The target is a putative hotdog family 3-hydroxylacyl-ACP dehydratase from Thiohalophilus.

Target sequence: MSLIEQNEIRQRIPHAGDMCLIETVREWSQDAITCISSTHVDAKNPLRHKNQLPMSALIEYGAQAMAIHGSLVNEQQGEPQGGYLAGLKGVRLAEGDLSGIHDKLVIFANKIYSDGKNMIYDFSVSAGETELASGRATVFGGIVTGDQP

Starting antibody Fv, numbered sequentially along each chain: VH: DVQLQESGPSLVKPSQTLSLTCSVTGDSISRNPWSWIRKFPGNRLEYMGFVNPLGFTQYNPSLKSRISITRDTSKNQYYLDLNSVTTEDTATYYCANYLGTYWGQGTLVTVSA VL: DIVLTQSPATLSVTPGNSVSLSCRASQSIEFLLHWYQQKSHESPRLLIKYGSKLESGIPSRFSGSGSGTDFTLSINSVETEDFGMYFCQQIYERISTFGGGTKLEIK

All structures and binding effects here are computational predictions, not experimental measurements.

The first design makes heavy F56Y in CDR-H2 and light Y92R and R94L in CDR-L3. Heavy F56 lies against target S126 and E129 to E131, light Y92's backbone hydrogen-bonds to target R136, and light R94 forms a salt bridge with target D122. Predicted binding strength seems far lower than for the starting antibody, which remains the reference. The model cannot place this variant reliably, so contacts offer no explanation.

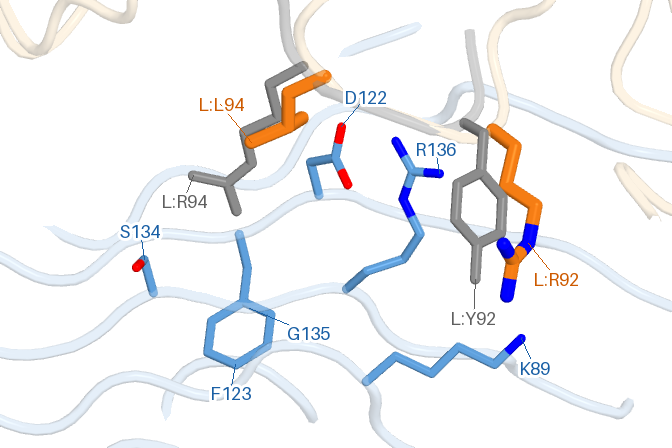
Light R94L and Y92R near target K89, D122 and R136, with old side chains gray, new ones orange and target residues blue. Dashes in these pictures mark polar contacts in a single prediction; some don't hold up in repeat predictions, and the text doesn't count them.

Next come heavy R31I and N32H in CDR-H1, with light R94Q. The old residues pair with target E27, S29 and D122, respectively. In the model, this variant may well bind more tightly, and it becomes the reference. Heavy I31 and light Q94 still touch their partners without salt bridges, while heavy H32 grazes target S29 and A32. Those charge pairs appear dispensable, though the contacts do not explain the gain.

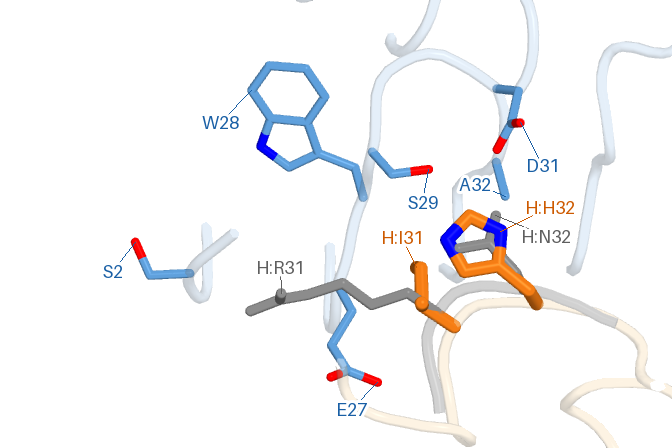
Heavy R31I and N32H near target E27, S29 and A32.

Heavy S30N and L54V are combined with light Y50L in CDR-L2. Heavy S30 hydrogen-bonds to target E27, heavy L54 covers target V106, F108, S124 and V125, and light Y50 rests on target I112 and Y113, bonding to the I112 backbone. The prediction is a large loss in affinity, so the reference stays. Heavy N30 makes only glancing contact, heavy V54 keeps just target V106 and F108, and light L50 loses target I112. The smaller side chains probably cover too little surface.

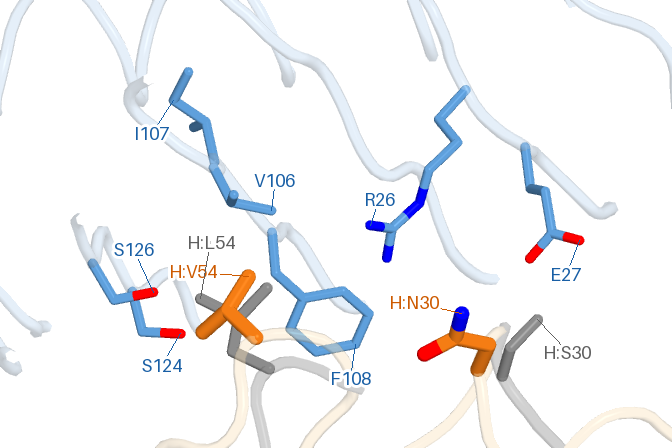
Heavy L54V and S30N near target E27, V106, F108 and S124.

Heavy W34F (CDR-H1), heavy Q58R (CDR-H2) and light I29V (CDR-L1) change residues with no consistent target contact. My read of the prediction is a probable gain in affinity, and all three carry forward. Heavy R58 forms a salt bridge with target E131 and a hydrogen bond to target S134, while heavy Y98 now bonds to target D122. Arginine's reach and charge are a plausible cause, although the other two changes could help indirectly.

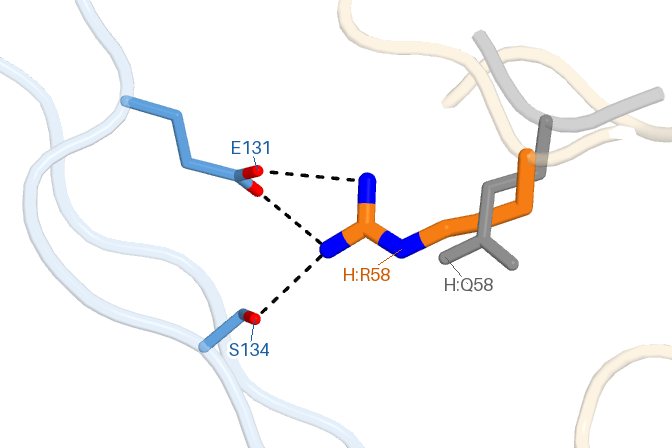
Heavy Q58R with target E131 and S134.

Heavy R58A and Y98F (CDR-H3) alter the residues bonded to target E131, S134 and D122, while light L32Y (CDR-L1) replaces a leucine touching target I120. In silico, this should lower affinity sharply, and the reference holds. Heavy A58 and F98 cannot make those bonds, and light Q94 also leaves target D122. Light Y32 adds contact with target R136, which apparently cannot offset the lost polar interactions.

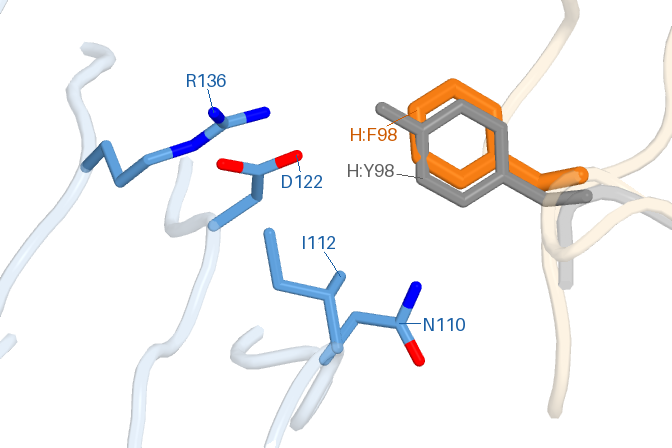
Heavy Y98F near target N110, I112 and D122.

The next design makes heavy I31R, T57S and L99G. Heavy I31 touches target E27, heavy T57 has no steady partner, and heavy L99 in CDR-H3 meets target D31 and I112. Computed binding strength seems level with the reference, which is kept. The salt bridge to target E27 returns, while the heavy 99 contacts and heavy Y98's hydrogen bond vanish. Either these matter little or their effects cancel.

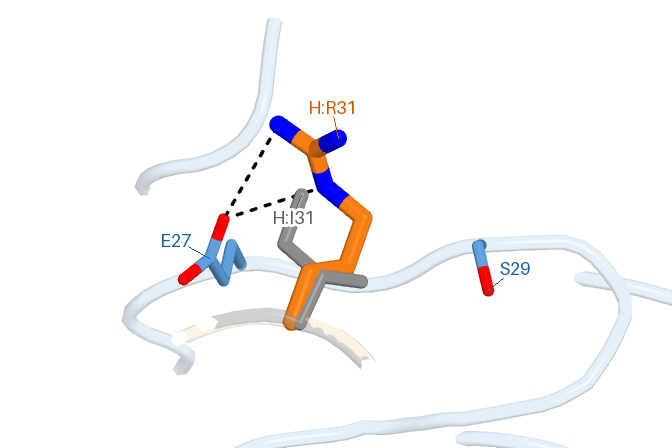
Heavy I31R near target E27 and S29.

Heavy I31L, P33L and F56Y change residues that contact, in turn, target E27, target F108 and N110, and the target stretch from S126 to E131. This variant is expected to bind far less tightly and is dropped. Heavy L31 spreads onto more residues and heavy Y56 adds backbone hydrogen bonds, but heavy H32, N52 and Y98 each lose an interaction. Extra bulk or the missing proline may disturb the loops.

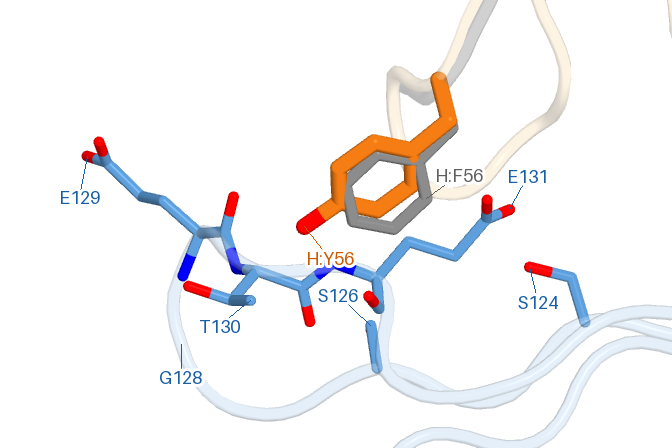
Heavy F56Y near target S126, E129, T130 and E131.

Heavy S30R and L54D come with light Q94D. Heavy S30 brushes target E27, heavy L54 covers target V106, F108 and S124, and light Q94 hydrogen-bonds to target D122. The model gives a loss in affinity, leaving the reference in place. Heavy R30 pairs with target E27 but approaches the positive target R26. Heavy D54 gives up target F108, and light D94 turns from target D122 to target R92. Aspartate probably suits neither a hydrophobic patch nor an acidic neighbor.

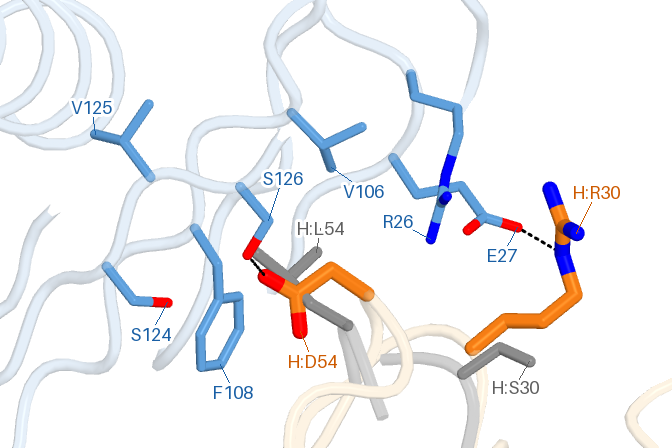
Heavy L54D and S30R near target R26, E27, V106, F108 and S126.

Heavy F56Y and L99Y are tried with light Y50L. Heavy F56 sits by target E129 to E131, while heavy L99 and light Y50 share target I112. I read the prediction as a probable large loss, and the reference stands. Heavy Y56 again bonds to the target backbone, but neither heavy Y99 nor light L50 touches target I112. Uncovering that hydrophobic side chain is a likely cost.

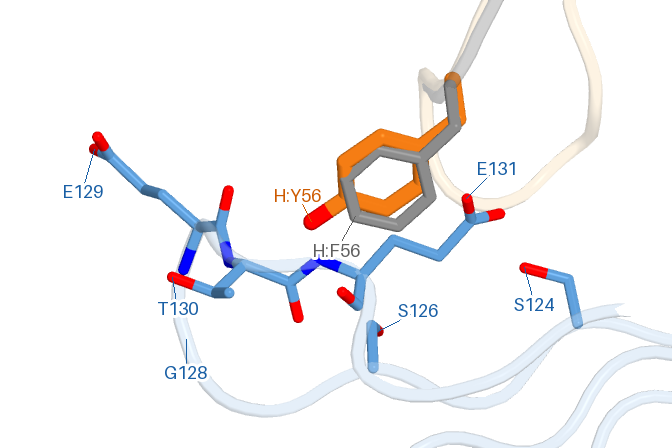
Heavy F56Y beside target S126 and E129 to E131.

Heavy N52P (CDR-H2) joins light F31D (CDR-L1) and Y92S. Heavy N52 touches target F108 and bonds to target S124, light F31 meets target Y113, and light Y92 engages target K89 and R136. In silico, affinity should fall steeply, so none is kept. Heavy P52 loses both partners, light D31 trades ring contact for a hydrogen bond, and light S92 loses target K89. Reduced packing across both chains may be responsible.

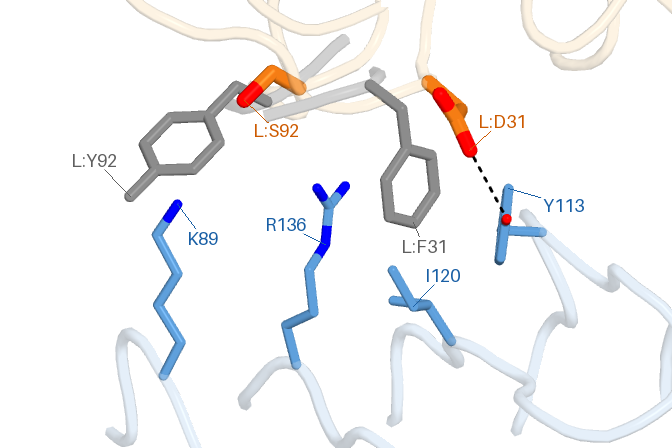
Light Y92S and F31D near target K89, Y113 and R136.

Heavy L54Q comes with light F31V and I91G (CDR-L3). The old residues contact, respectively, the target V106 and F108 patch, target Y113 and, through the backbone, target R136. Predicted binding strength seems about equal, and the reference is unchanged. Heavy Q54 keeps leucine's contacts and adds hydrogen bonds to target V106, S124 and S126. Light V31 still meets target Y113, while light G91 only skims target R136. Glutamine is probably long enough to preserve the coverage.

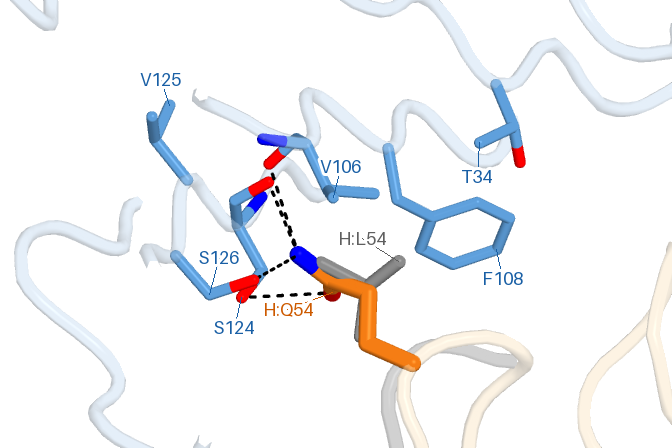
Heavy L54Q near target V106, F108, S124 and S126.

Heavy P53L and F56R, with light Y50V, replace residues lying against target F108, target E129 to E131, and target I112 and Y113, in that order. The modelled variant may well bind much less tightly and is set aside. No dependable complex emerges, so the cause is unclear, though three rings leave the interface at once.

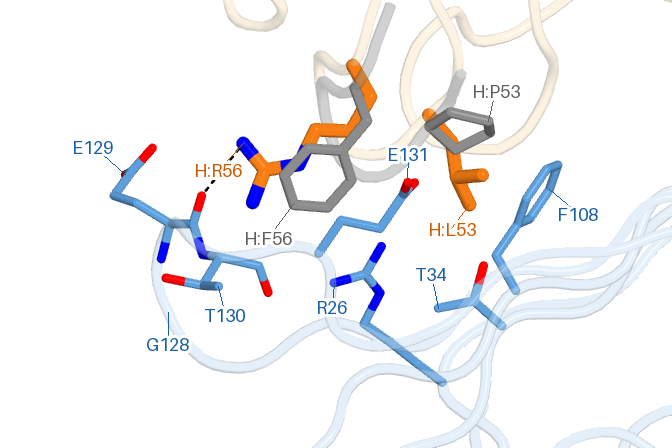
Heavy F56R and P53L near target F108 and E129 to E131.

Heavy F56Y is next paired with light L32G and Y50Q. Heavy F56 contacts target S126 and E129 to E131, light L32 target I120, and light Y50 target I112 and Y113. The computed result is a loss in affinity, and the reference remains. Heavy Y56 adds backbone bonds, and light Q50 keeps the bond to target I112 without covering its side chain. Light G32 loses target I120 and light F31 leaves target Y113, suggesting that hydrogen bonds cannot replace this hydrophobic contact.

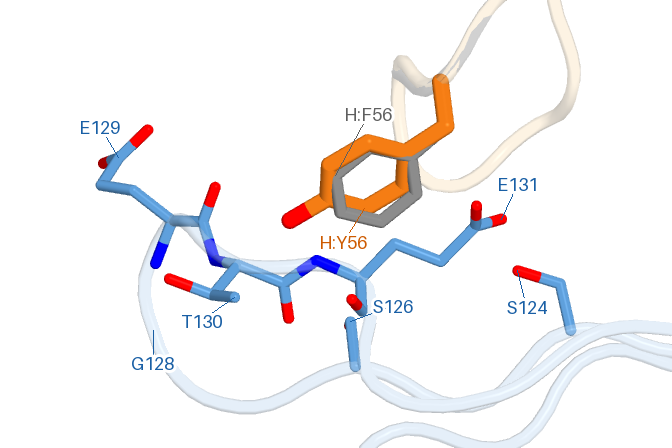
Heavy F56Y with target S126, E129 and T130.

Heavy N52Y and L54I change two residues sharing target F108 and S124, while light I91F changes one whose backbone bonds to target R136. My reading of the model is a probable loss, so the reference is retained. Light F91 keeps its bond, but heavy Y52 loses the one to target S124, and heavy I54 reaches only target V106. Tyrosine's bulk or isoleucine's branching may spoil the CDR-H2 fit.

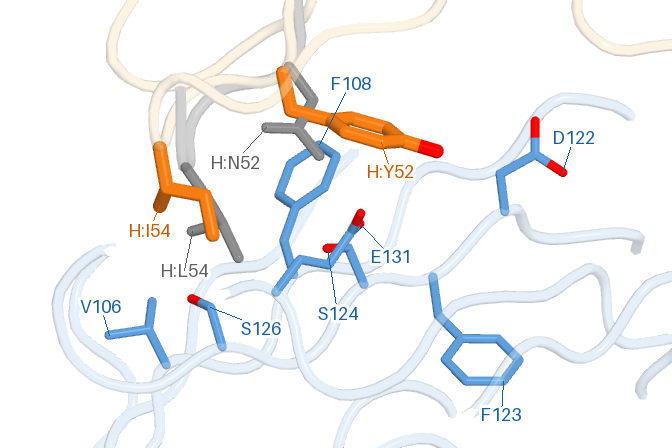
Heavy L54I and N52Y near target V106, F108 and S124.

Heavy L54F and Y98L are combined with light L32P. Heavy L54 covers target V106, F108 and S124, heavy Y98 bonds to target D122, and light L32 touches target I120. In silico, this should reduce affinity greatly, and it is not adopted. Heavy F54 exchanges target S124 for T34, and the other two lose their partners. These losses may add up, and proline could also distort CDR-L1.

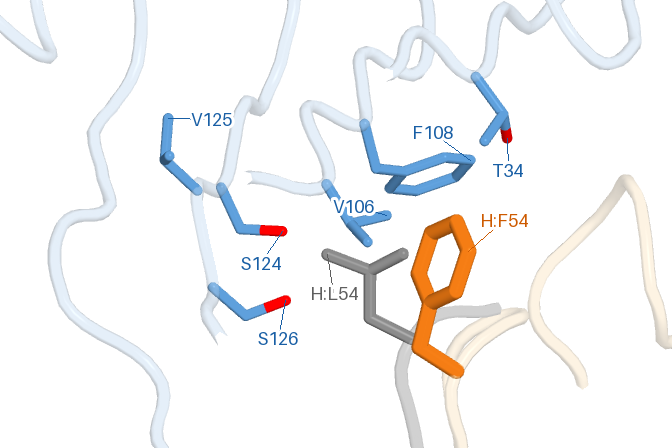
Heavy L54F near target T34, V106, F108 and S124.

The best design carries heavy R31I, N32H, W34F and Q58R with light I29V and R94Q. It has a confidently modelled interface and is predicted to bind far better than the starting antibody.

Final sequence: VH: DVQLQESGPSLVKPSQTLSLTCSVTGDSISIHPFSWIRKFPGNRLEYMGFVNPLGFTRYNPSLKSRISITRDTSKNQYYLDLNSVTTEDTATYYCANYLGTYWGQGTLVTVSA VL: DIVLTQSPATLSVTPGNSVSLSCRASQSVEFLLHWYQQKSHESPRLLIKYGSKLESGIPSRFSGSGSGTDFTLSINSVETEDFGMYFCQQIYEQISTFGGGTKLEIK

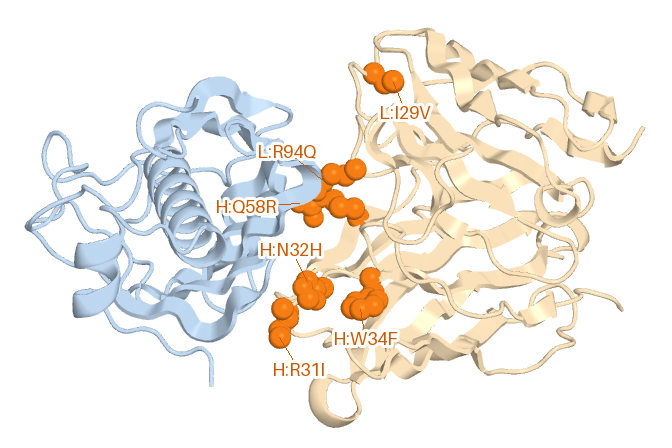
The final complex, with the target pale blue, the binder pale orange and side chains that differ from the start as orange spheres.

No change is tested alone, so preferences at single positions are inferences. The predictions favor covering target F108 with heavy P33, N52, P53 and a leucine or similarly long glutamine at heavy 54, which also reaches target V106 and S124. They favor phenylalanine at heavy 56 and arginine at heavy 58 around target E131, and neutral hydrogen-bonding partners for target D122 at light Q94 and, less critically, heavy Y98. Target I112, Y113 and I120 appear to want light Y50, light L32 and a hydrophobic light 31, while light Y92 serves target K89 and R136. Heavy 31, heavy 99 and light 91 look more tolerant.

The predictions argue against replacing light Y50, putting valine, isoleucine, phenylalanine or aspartate at heavy 54, and placing an acid beside target D122. Every design with heavy F56Y also fares worse, even when it adds hydrogen bonds.